# Mutating a nanobody against a staphylococcal DUF1801 protein

The target was a DUF1801 domain-containing protein from Staphylococcus, possibly just one domain of it: MESTDVIVQKNGTFILGFSKAKPHFAVAPEKHTLDTFAKEIEKTGYQMTKMFMKIKWTDEVNYTLLYDIIDFNIHDKKDSRFFWRQ

The starting binder was a nanobody (VHH): QVQLQESGGGLVQSGGSLRLSCAASRNSARFNYAGWYRQAPGNQRELVASIYSLGYTNYVDSVKGRFTISRDIAENTVYLQMNSLNPEDTAVYYCKGRFYEDGTLDYYWGKGTQVTVSS

Co-folded model of the target and the binder:
């Protein structure tokens, strides 16, 4: 199934999710992280919603941004006792 | 594989400045994430400052306006400029990093450098 989410997690907490769609894939790092990196995401030209950003299959993938999002969530949620941010 | 080496620590009088440096052991090991942490005797290691590849920085409140984390991409070195030091800043300072070329979510620590601020 092409549209199945891929979830990255660490120490029992959600870090990052991926969803496949026809023109793009969506990256879902939770709202707080999108807000934190909102200006950097705008510089990439990716469309952003409240809950995810969209990377078209024709776009260059900004791996620097993706790794920053991952590093941020790992550190921001280091003491989390929940899968999702509360 | 990759090792981190801190430098620039030492003894300084209150109100003084120091600049800490953290270098990776391989020139192909480019920093993605980096952070400075510190540990005083009897305390837990605490975050001081962090820097992300796209330029986002974060500081613990006690050092805001006094410390600046920065990175030189060409030299693959992370710095902590420490101004207006006071005795409460005395600690071993550690560099922490994750590298683009590693391909894992593993973080590496340096051996630490002592900073001692005298009154």
């Amino acid at each position: 199934m092409e549209s199945t989410d891929v979830i990255v997690q660490k120490n029992g907490t959600f870090i990052l999710g991926f969803s496949k769609a026809k023109p793009h894939f969506a990256v879902a790092p939770e709202k707080h992280t999108l807000d934190t990196f909102a200006k950097e995401i705008e510089k990439t030209g990716y469309q952003m919603t409240k809950m995810f950003m969209k990377i078209k299959w024709t776009d260059e993938v900004n791996y620097t941004l993706l790794y920053d999002i991952i590093d941020f969530n790992i550190h921001d949620k280091k003491d989390s006792r929940f899968f999702w941010r509360q | 594989q990759v090792q981190l080496q801190e430098s620039g620590g030492g003894l300084v009088q209150s109100g003084g400045s120091l600049r800490l440096s953290c270098a990776a052991s391989r020139n192909s090991a480019r920093f993605n994430y980096a952070g400075w942490y510190r540990q005083a005797p009897g305390n837990q290691r605490e975050l001081v400052a962090s820097i992300y590849s796209l330029g986002y920085t974060n500081y613990v409140d006690s050092v805001k306006g006094r410390f600046t984390i920065s990175r030189d991409i060409a030299e693959n070195t992370v710095y902590l400029q420490m101004n207006s030091l006071n005795p409460e800043d005395t600690a071993v300072y550690y560099c922490k990093g994750r590298f683009y070329e590693d391909g894992t979510l593993d973080y590496y620590w340096g051996k630490g450098t002592q900073v001692t601020v005298s009154s």

The site lay on the target's helices, where acidic Glu40, Asp68 and Asp71 sat among Tyr67, Phe72 and His75, offering both hydrogen-bond partners and rings to pack against. The nanobody met it mainly with its three binding loops: Tyr33 in CDR1; Tyr52, Ser53, Leu54 and Tyr56 in CDR2; and Lys96, Arg98, Leu105 and Tyr107 in CDR3. Numbering is sequential along each chain and follows no antibody scheme.

All structures and binding effects described here were computed, not measured. Each mutant carried two mutations in the nanobody and was compared with the baseline, the best design up to that point.

## Leucine 54 to glutamine and leucine 105 to tyrosine

Carrying Gln54 and Tyr105, the modelled complex appeared more stable than the starting one. In CDR3, Leu105 had rested on the target's Ile70, whereas tyrosine lay against Tyr63, Thr64 and Tyr67 and hydrogen-bonded to Thr64's side chain and backbone. A ring tipped with a hydroxyl plausibly suited this aromatic, polar patch.

In CDR2, Gln54 kept leucine's contact with the target's Glu40 but gave up Thr64, Leu65 and a backbone hydrogen bond to Asp68. The mutations' separate effects were unknown, and both entered the baseline.

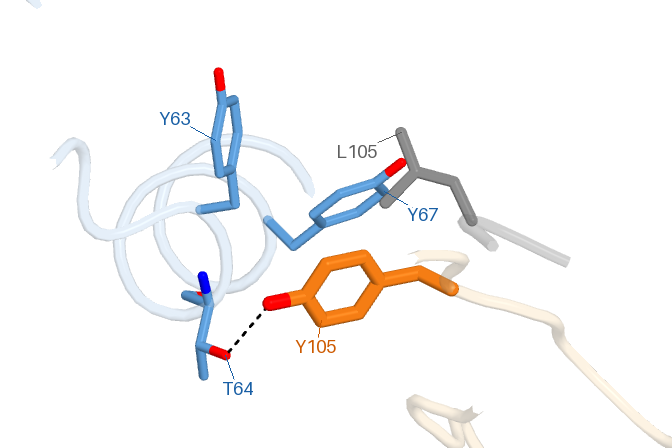
Leucine 105 to tyrosine near target Tyr63, Thr64 and Tyr67, with the old binder laid onto the new pose, the old side chain gray, the new one orange and target residues blue. Each close-up shows one of several predicted models, with close polar atoms joined by dashes; only those that persist from model to model count as bonds in the text.

## Asparagine 32 to leucine and tyrosine 107 to phenylalanine

With Leu32 and Phe107, the predicted complex seemed far more loosely bound, and no reliable pose emerged. Asn32 in CDR1 had only grazed the target, but Tyr107 in CDR3 had packed against and hydrogen-bonded to the target's Asp71. Phenylalanine lacks the hydroxyl, which may have mattered beside a carboxylate.

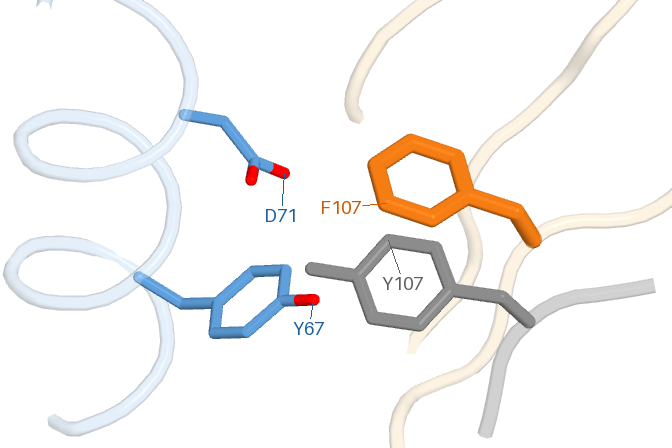
Tyrosine 107 to phenylalanine near target Tyr67 and Asp71.

## Tyrosine 52 to serine and tyrosine 105 to proline

The predicted affinity of the Ser52, Pro105 mutant was far below the baseline's, and its placement was uncertain. Tyr52 in CDR2 had lain against the target's Phe37, Asp68, Asp71 and Phe72 while hydrogen-bonding to His75. Serine was probably too short to span that surface, and proline offered neither the ring nor the hydroxyl of Tyr105.

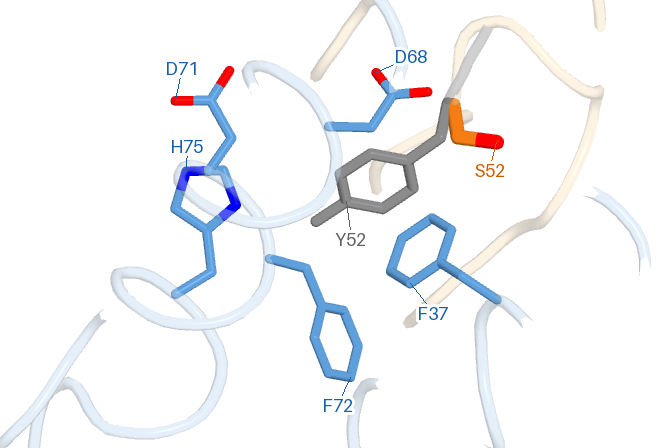
Tyrosine 52 to serine, overlaid on the baseline pose, near target Phe37, Phe72 and His75.

## Tyrosine 52 to lysine and tyrosine 105 to isoleucine

Carrying Lys52 and Ile105, the modelled complex appeared much less stable, with no dependable pose. Lysine might seem a natural partner for the target's aspartates, but its flexible chain was presumably a poor replacement for a flat ring. Isoleucine's side chain could not supply Tyr105's hydrogen bonding to the target's Thr64.

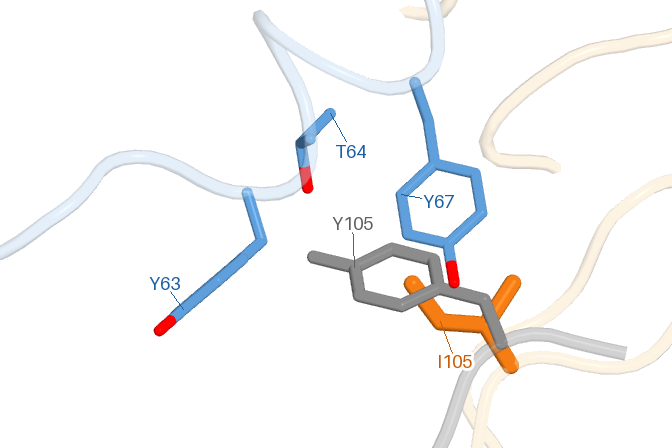
Tyrosine 105 to isoleucine, overlaid on the baseline pose, near target Tyr63, Thr64 and Tyr67.

## Serine 53 to phenylalanine and tyrosine 105 to glutamate

With Phe53 and Glu105, the predicted complex seemed far more loosely bound. In CDR2, Ser53's hydroxyl had hydrogen-bonded to the target's Glu40 and Asp68. Phenylalanine kept only the backbone bond to Asp68 and leaned on Thr64 instead.

Glu105 retained a hydrogen bond to the target's Thr64 and contact with Tyr67, but lost Tyr63 and the bond to Thr64's backbone. The nanobody's Tyr56 also left the target's Phe72, while gaining a bond to the backbone of Thr36. Removing a donor and adding negative charge probably both suited this acidic site badly.

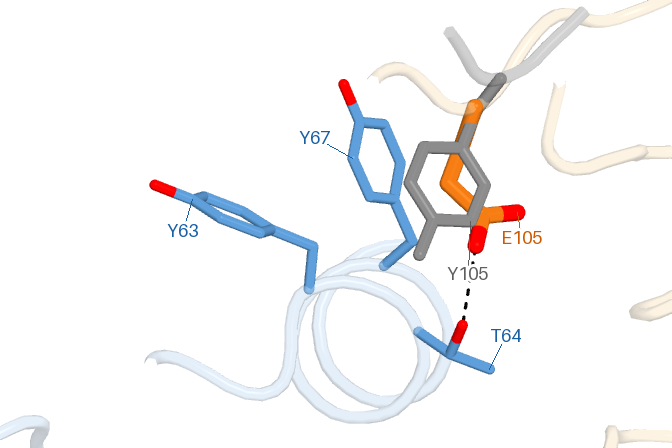
Tyrosine 105 to glutamate near target Tyr63, Thr64 and Tyr67.

## Tyrosine 52 to tryptophan and tyrosine 107 to asparagine

The Trp52, Asn107 mutant's computed affinity was much lower than the baseline's, and its pose was unresolved. Tryptophan is bulkier than tyrosine and holds its donor elsewhere, so it may have missed the target's His75. Asparagine can donate hydrogen bonds but perhaps could not reach the target's Asp71.

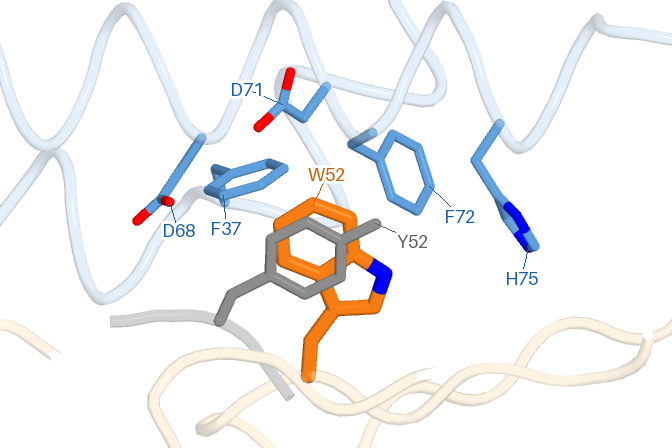
Tyrosine 52 to tryptophan near target Phe37, Phe72 and His75.

## Tyrosine 52 to phenylalanine and tyrosine 105 to lysine

Carrying Phe52 and Lys105, the modelled complex appeared far less stable and could not be placed reliably. Phenylalanine preserved the ring but removed the hydroxyl available to the target's His75. It would be tempting to call that hydroxyl essential, but Lys105 simultaneously removed the ring lying against the target's Tyr63 and Tyr67.

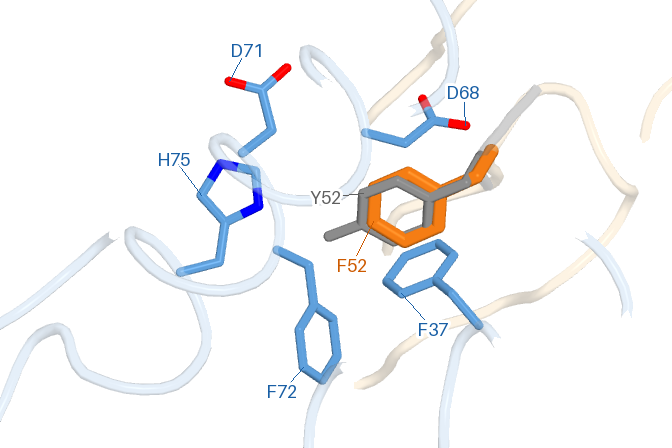
Tyrosine 52 to phenylalanine, overlaid on the baseline pose, near target Phe37, Phe72 and His75.

## Serine 53 to alanine and arginine 98 to lysine

With Ala53 and Lys98, the predicted complex seemed much more loosely bound, and its geometry was uncertain. Arg98 in CDR3 had packed against the target's Tyr67 and formed salt bridges with Asp68 and Asp71. Lysine keeps the charge but lacks arginine's broad, flat head, which can engage neighboring carboxylates together. Alanine removed Ser53's hydroxyl, so both mutations likely loosened the hold on the target's Asp68.

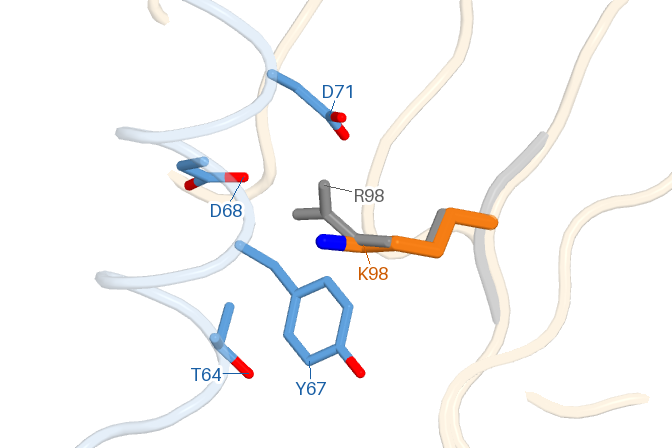
Arginine 98 to lysine, overlaid on the baseline pose, near target Tyr67, Asp68 and Asp71.

## Tyrosine 52 to glutamate and arginine 98 to isoleucine

Predicted affinity for the Glu52, Ile98 mutant fell far below the baseline's, without a trustworthy pose. The pair replaced a ring with a negative charge near the target's Asp68 and Asp71 and removed their positive partner. Repulsion and lost packing were both plausible causes.

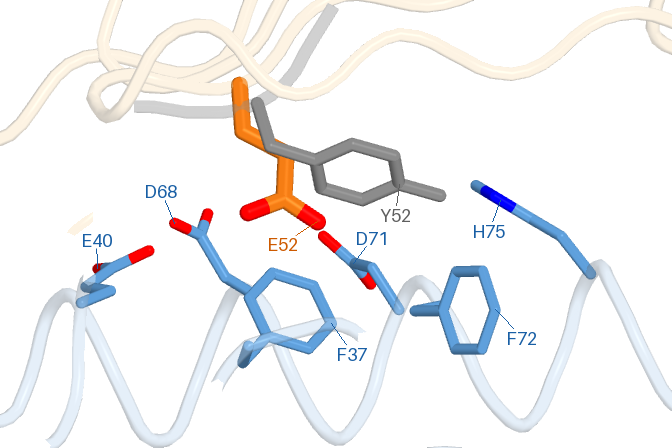
Tyrosine 52 to glutamate, overlaid on the baseline pose, near target Glu40, Asp68 and Asp71.

## Glutamine 54 to asparagine and asparagine 58 to histidine

Carrying Asn54 and His58, the modelled complex appeared about as stable as the baseline. Asn54 kept the contact with the target's Glu40 and added Phe37. Where Asn58 in CDR2 had brushed the target's Phe72, histidine packed against Phe72, His75 and Asp76 and hydrogen-bonded to Asp76. The target's His75 also gained a hydrogen bond from the nanobody's Ser50 and packing from Tyr52.

These added contacts brought no clear predicted gain, so neither mutation was kept.

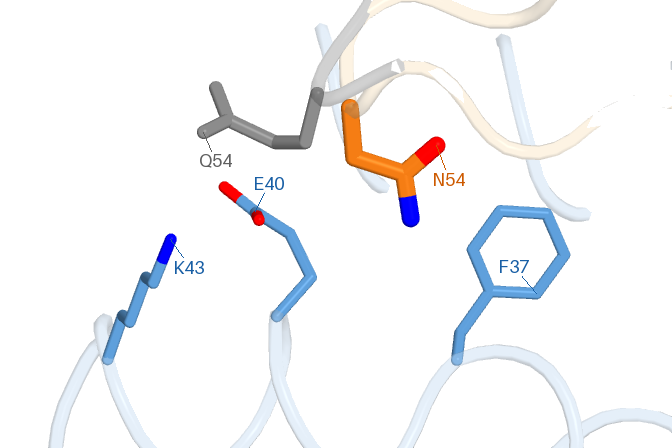
Glutamine 54 to asparagine near target Phe37, Glu40 and Lys43.

## Tyrosine 52 to glutamate and tyrosine 105 to glycine

With Glu52 and Gly105, the predicted complex seemed far more loosely bound and had no settled pose. Glutamate again brought negative charge toward the target's aspartates, while glycine left no side chain to cover its Tyr63, Thr64 and Tyr67. Both loops probably lost much of their grip.

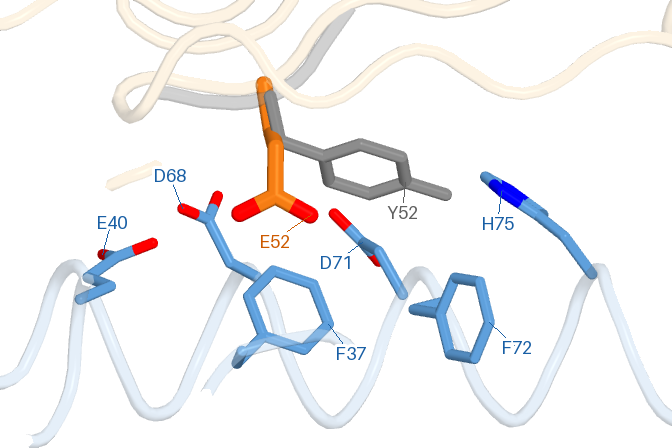
Tyrosine 52 to glutamate, overlaid on the baseline pose, near target Phe37, Asp68 and Asp71.

## Asparagine 32 to threonine and tyrosine 107 to alanine

The Thr32, Ala107 mutant's predicted affinity was far lower than the baseline's, and its position was doubtful. Alanine could reproduce neither Tyr107's packing nor its hydrogen bond to the target's Asp71. That seemed the likelier cause, since Asn32 had only skimmed the target's Thr64 and Asp68.

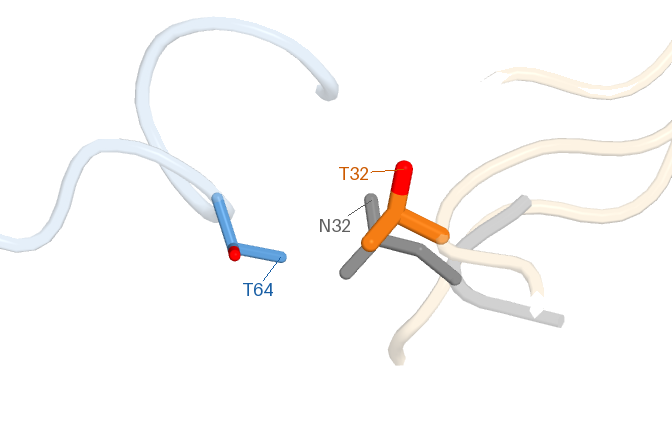
Asparagine 32 to threonine near target Thr64.

## Asparagine 32 to glutamine and tyrosine 107 to lysine

Carrying Gln32 and Lys107, the modelled complex appeared much less stable, with no credible pose. Glutamine merely lengthened an amide, and lysine could in principle have paired with the target's Asp71. The result suggested that opposite charge could not replace a well-placed tyrosine, although Gln32 may have contributed.

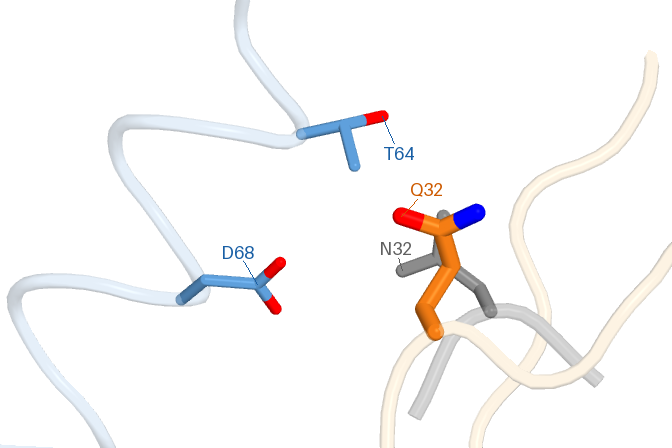
Asparagine 32 to glutamine near target Thr64 and Asp68.

## Glutamine 54 to asparagine and threonine 104 to arginine

With Asn54 and Arg104, the predicted complex seemed more loosely bound. Asn54 again touched the target's Phe37 and Glu40. Neither threonine nor arginine at 104 in CDR3 made lasting target contact, but the nanobody's Tyr107 stopped packing against the target's Asp71. Since Asn54 had appeared in a neutral mutant, Arg104 may have disturbed the loop, though His58 could have masked a cost earlier.

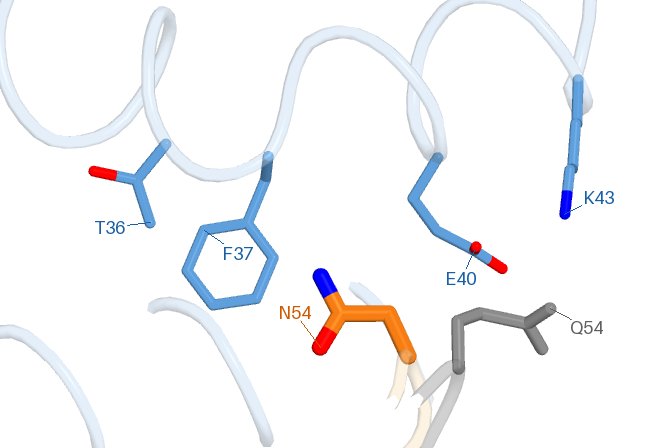
Glutamine 54 to asparagine near target Thr36, Phe37, Glu40 and Lys43.

## Alanine 34 to glycine and aspartate 102 to tyrosine

The Gly34, Tyr102 mutant's predicted affinity was higher than the baseline's. Neither position 34 in CDR1 nor 102 in CDR3 touched the target consistently, before or after, although the nanobody's Tyr52 gained packing against the target's His75. The contacts explained little; a subtle loop adjustment or the removal of a negative charge might have helped. Both mutations joined the baseline.

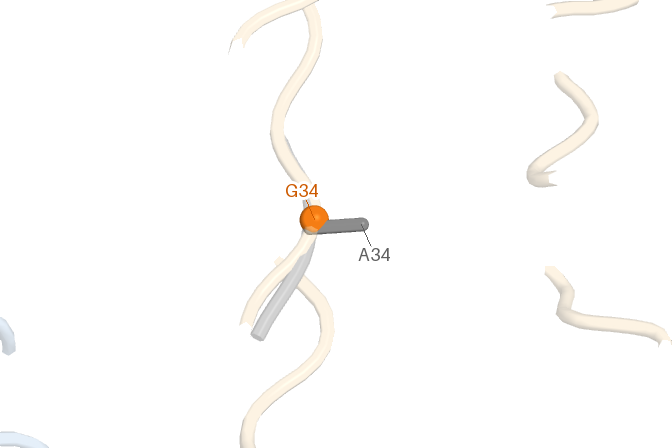
Alanine 34 to glycine, with no target residue near enough to draw.

## Asparagine 32 to aspartate and tyrosine 52 to alanine

Carrying Asp32 and Ala52, the modelled complex appeared far less stable than the new baseline, and its pose was indeterminate. Alanine removed the ring spanning the target's Phe37, Phe72 and His75, probably leaving a gap. Aspartate may have added repulsion near the target's Asp68.

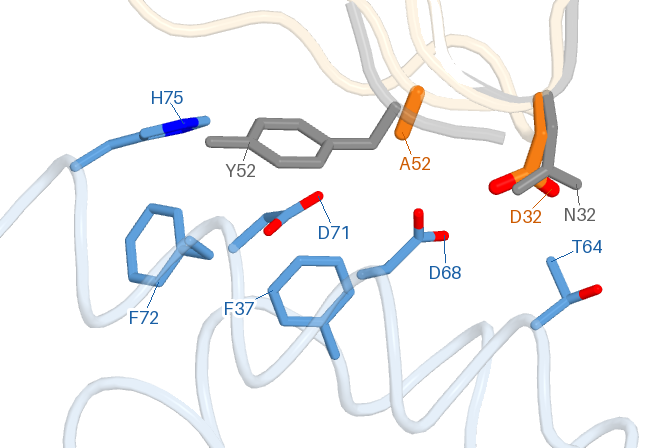
Tyrosine 52 to alanine and asparagine 32 to aspartate, overlaid on the baseline pose, near target Thr64, Asp68, Phe72 and His75.

## Tyrosine 105 to phenylalanine and tyrosine 107 to valine

With Phe105 and Val107, the predicted complex seemed much more loosely bound and could not be positioned with confidence. Both mutations removed hydroxyls, one facing the target's Thr64 and the other its Asp71, and valine also removed a ring. Greasy side chains apparently served these polar partners poorly.

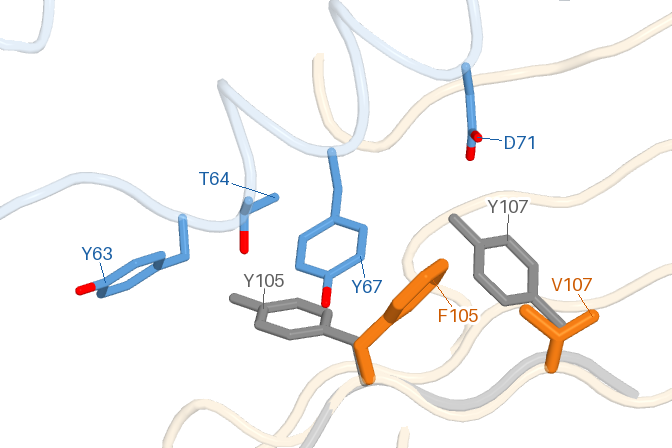
Tyrosine 105 to phenylalanine and tyrosine 107 to valine, overlaid on the baseline pose, near target Tyr63, Thr64, Tyr67 and Asp71.

## Serine 50 to threonine and tyrosine 107 to tryptophan

Computed affinity for the Thr50, Trp107 mutant was far below the baseline's, with no convincing pose. Ser50 in CDR2 had made only glancing contact with the target's His75, though an added methyl could have crowded its neighbors. Tryptophan offered a ring and a donor, but perhaps not in the geometry that the target's Asp71 required.

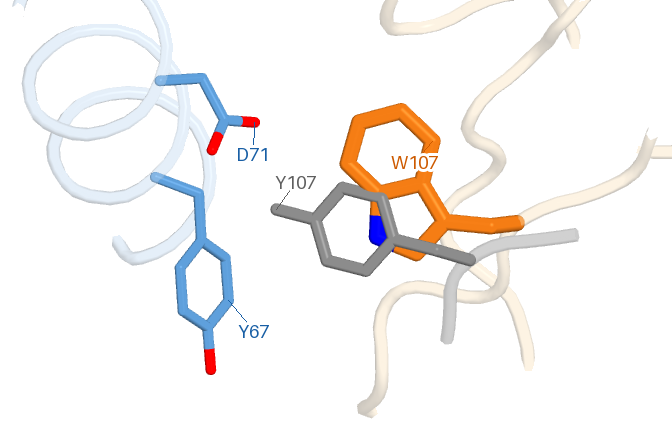
Tyrosine 107 to tryptophan near target Tyr67 and Asp71.

## Asparagine 58 to serine and tyrosine 100 to glutamate

Carrying Ser58 and Glu100, the modelled complex appeared more stable than the baseline. Serine gave up Asn58's faint contacts with the target's Phe72 and Asp76, and position 100 in CDR3 had no persistent contact as either residue. The nanobody's Arg98, however, gained a hydrogen bond to the backbone of the target's Tyr67. Any benefit was presumably indirect, and both mutations were kept.

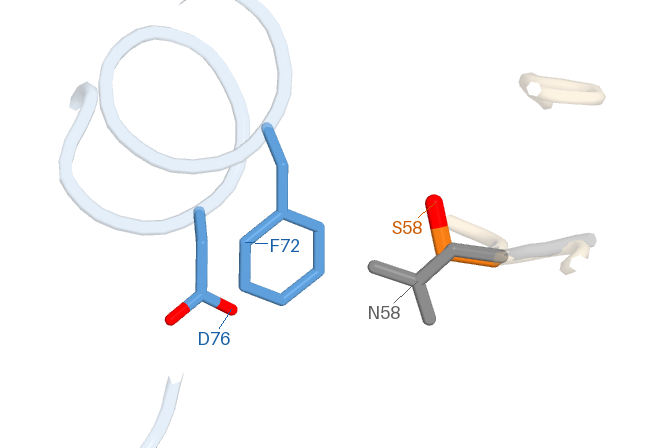
Asparagine 58 to serine near target Phe72 and Asp76.

## The resulting design

That mutant was the best overall, with a confidently modelled interface and predicted binding far better than at the start. It carried Gly34, Gln54, Ser58, Glu100, Tyr102 and Tyr105.

Its sequence was: QVQLQESGGGLVQSGGSLRLSCAASRNSARFNYGGWYRQAPGNQRELVASIYSQGYTSYVDSVKGRFTISRDIAENTVYLQMNSLNPEDTAVYYCKGRFEEYGTYDYYWGKGTQVTVSS

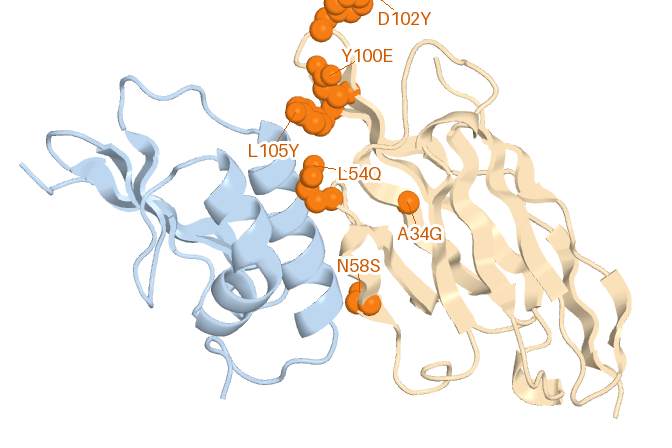
The final complex, with the target pale blue, the binder pale orange and side chains that differ from the start as orange spheres.

## What this target wants from a binder

The predictions favored hydrogen-bond donors and a positive charge facing the target's acidic residues. The nanobody's Arg98 bridged the target's Asp68 and Asp71, and its small, polar Ser53 bonded to Glu40 and Asp68.

Around these they favored tyrosines, which pack and hydrogen-bond at once. Tyr52 covered the target's Phe37 and Phe72 and bonded to His75, Tyr105 covered Tyr63 and Tyr67 and bonded to Thr64, and Tyr107 held Asp71. Further support came from the nanobody's Tyr56 on the target's Thr36 and Phe72, Gln54 on Glu40, Asn32 bonded to Thr64, and Tyr33 and framework Leu47 on His75.

Every mutant that replaced Tyr52, Ser53, Arg98, Tyr105 or Tyr107 was predicted to be far worse, even with conservative substitutions, although paired mutations prevented assigning individual blame. The predictions thus argued against stripping these hydroxyls, resizing these rings or placing acids directly against the target's carboxylates. They left more freedom at positions 54 and 58 and at the non-contacting 34, 100 and 102, but even off the interface, changes deserved a check that the central contacts survived.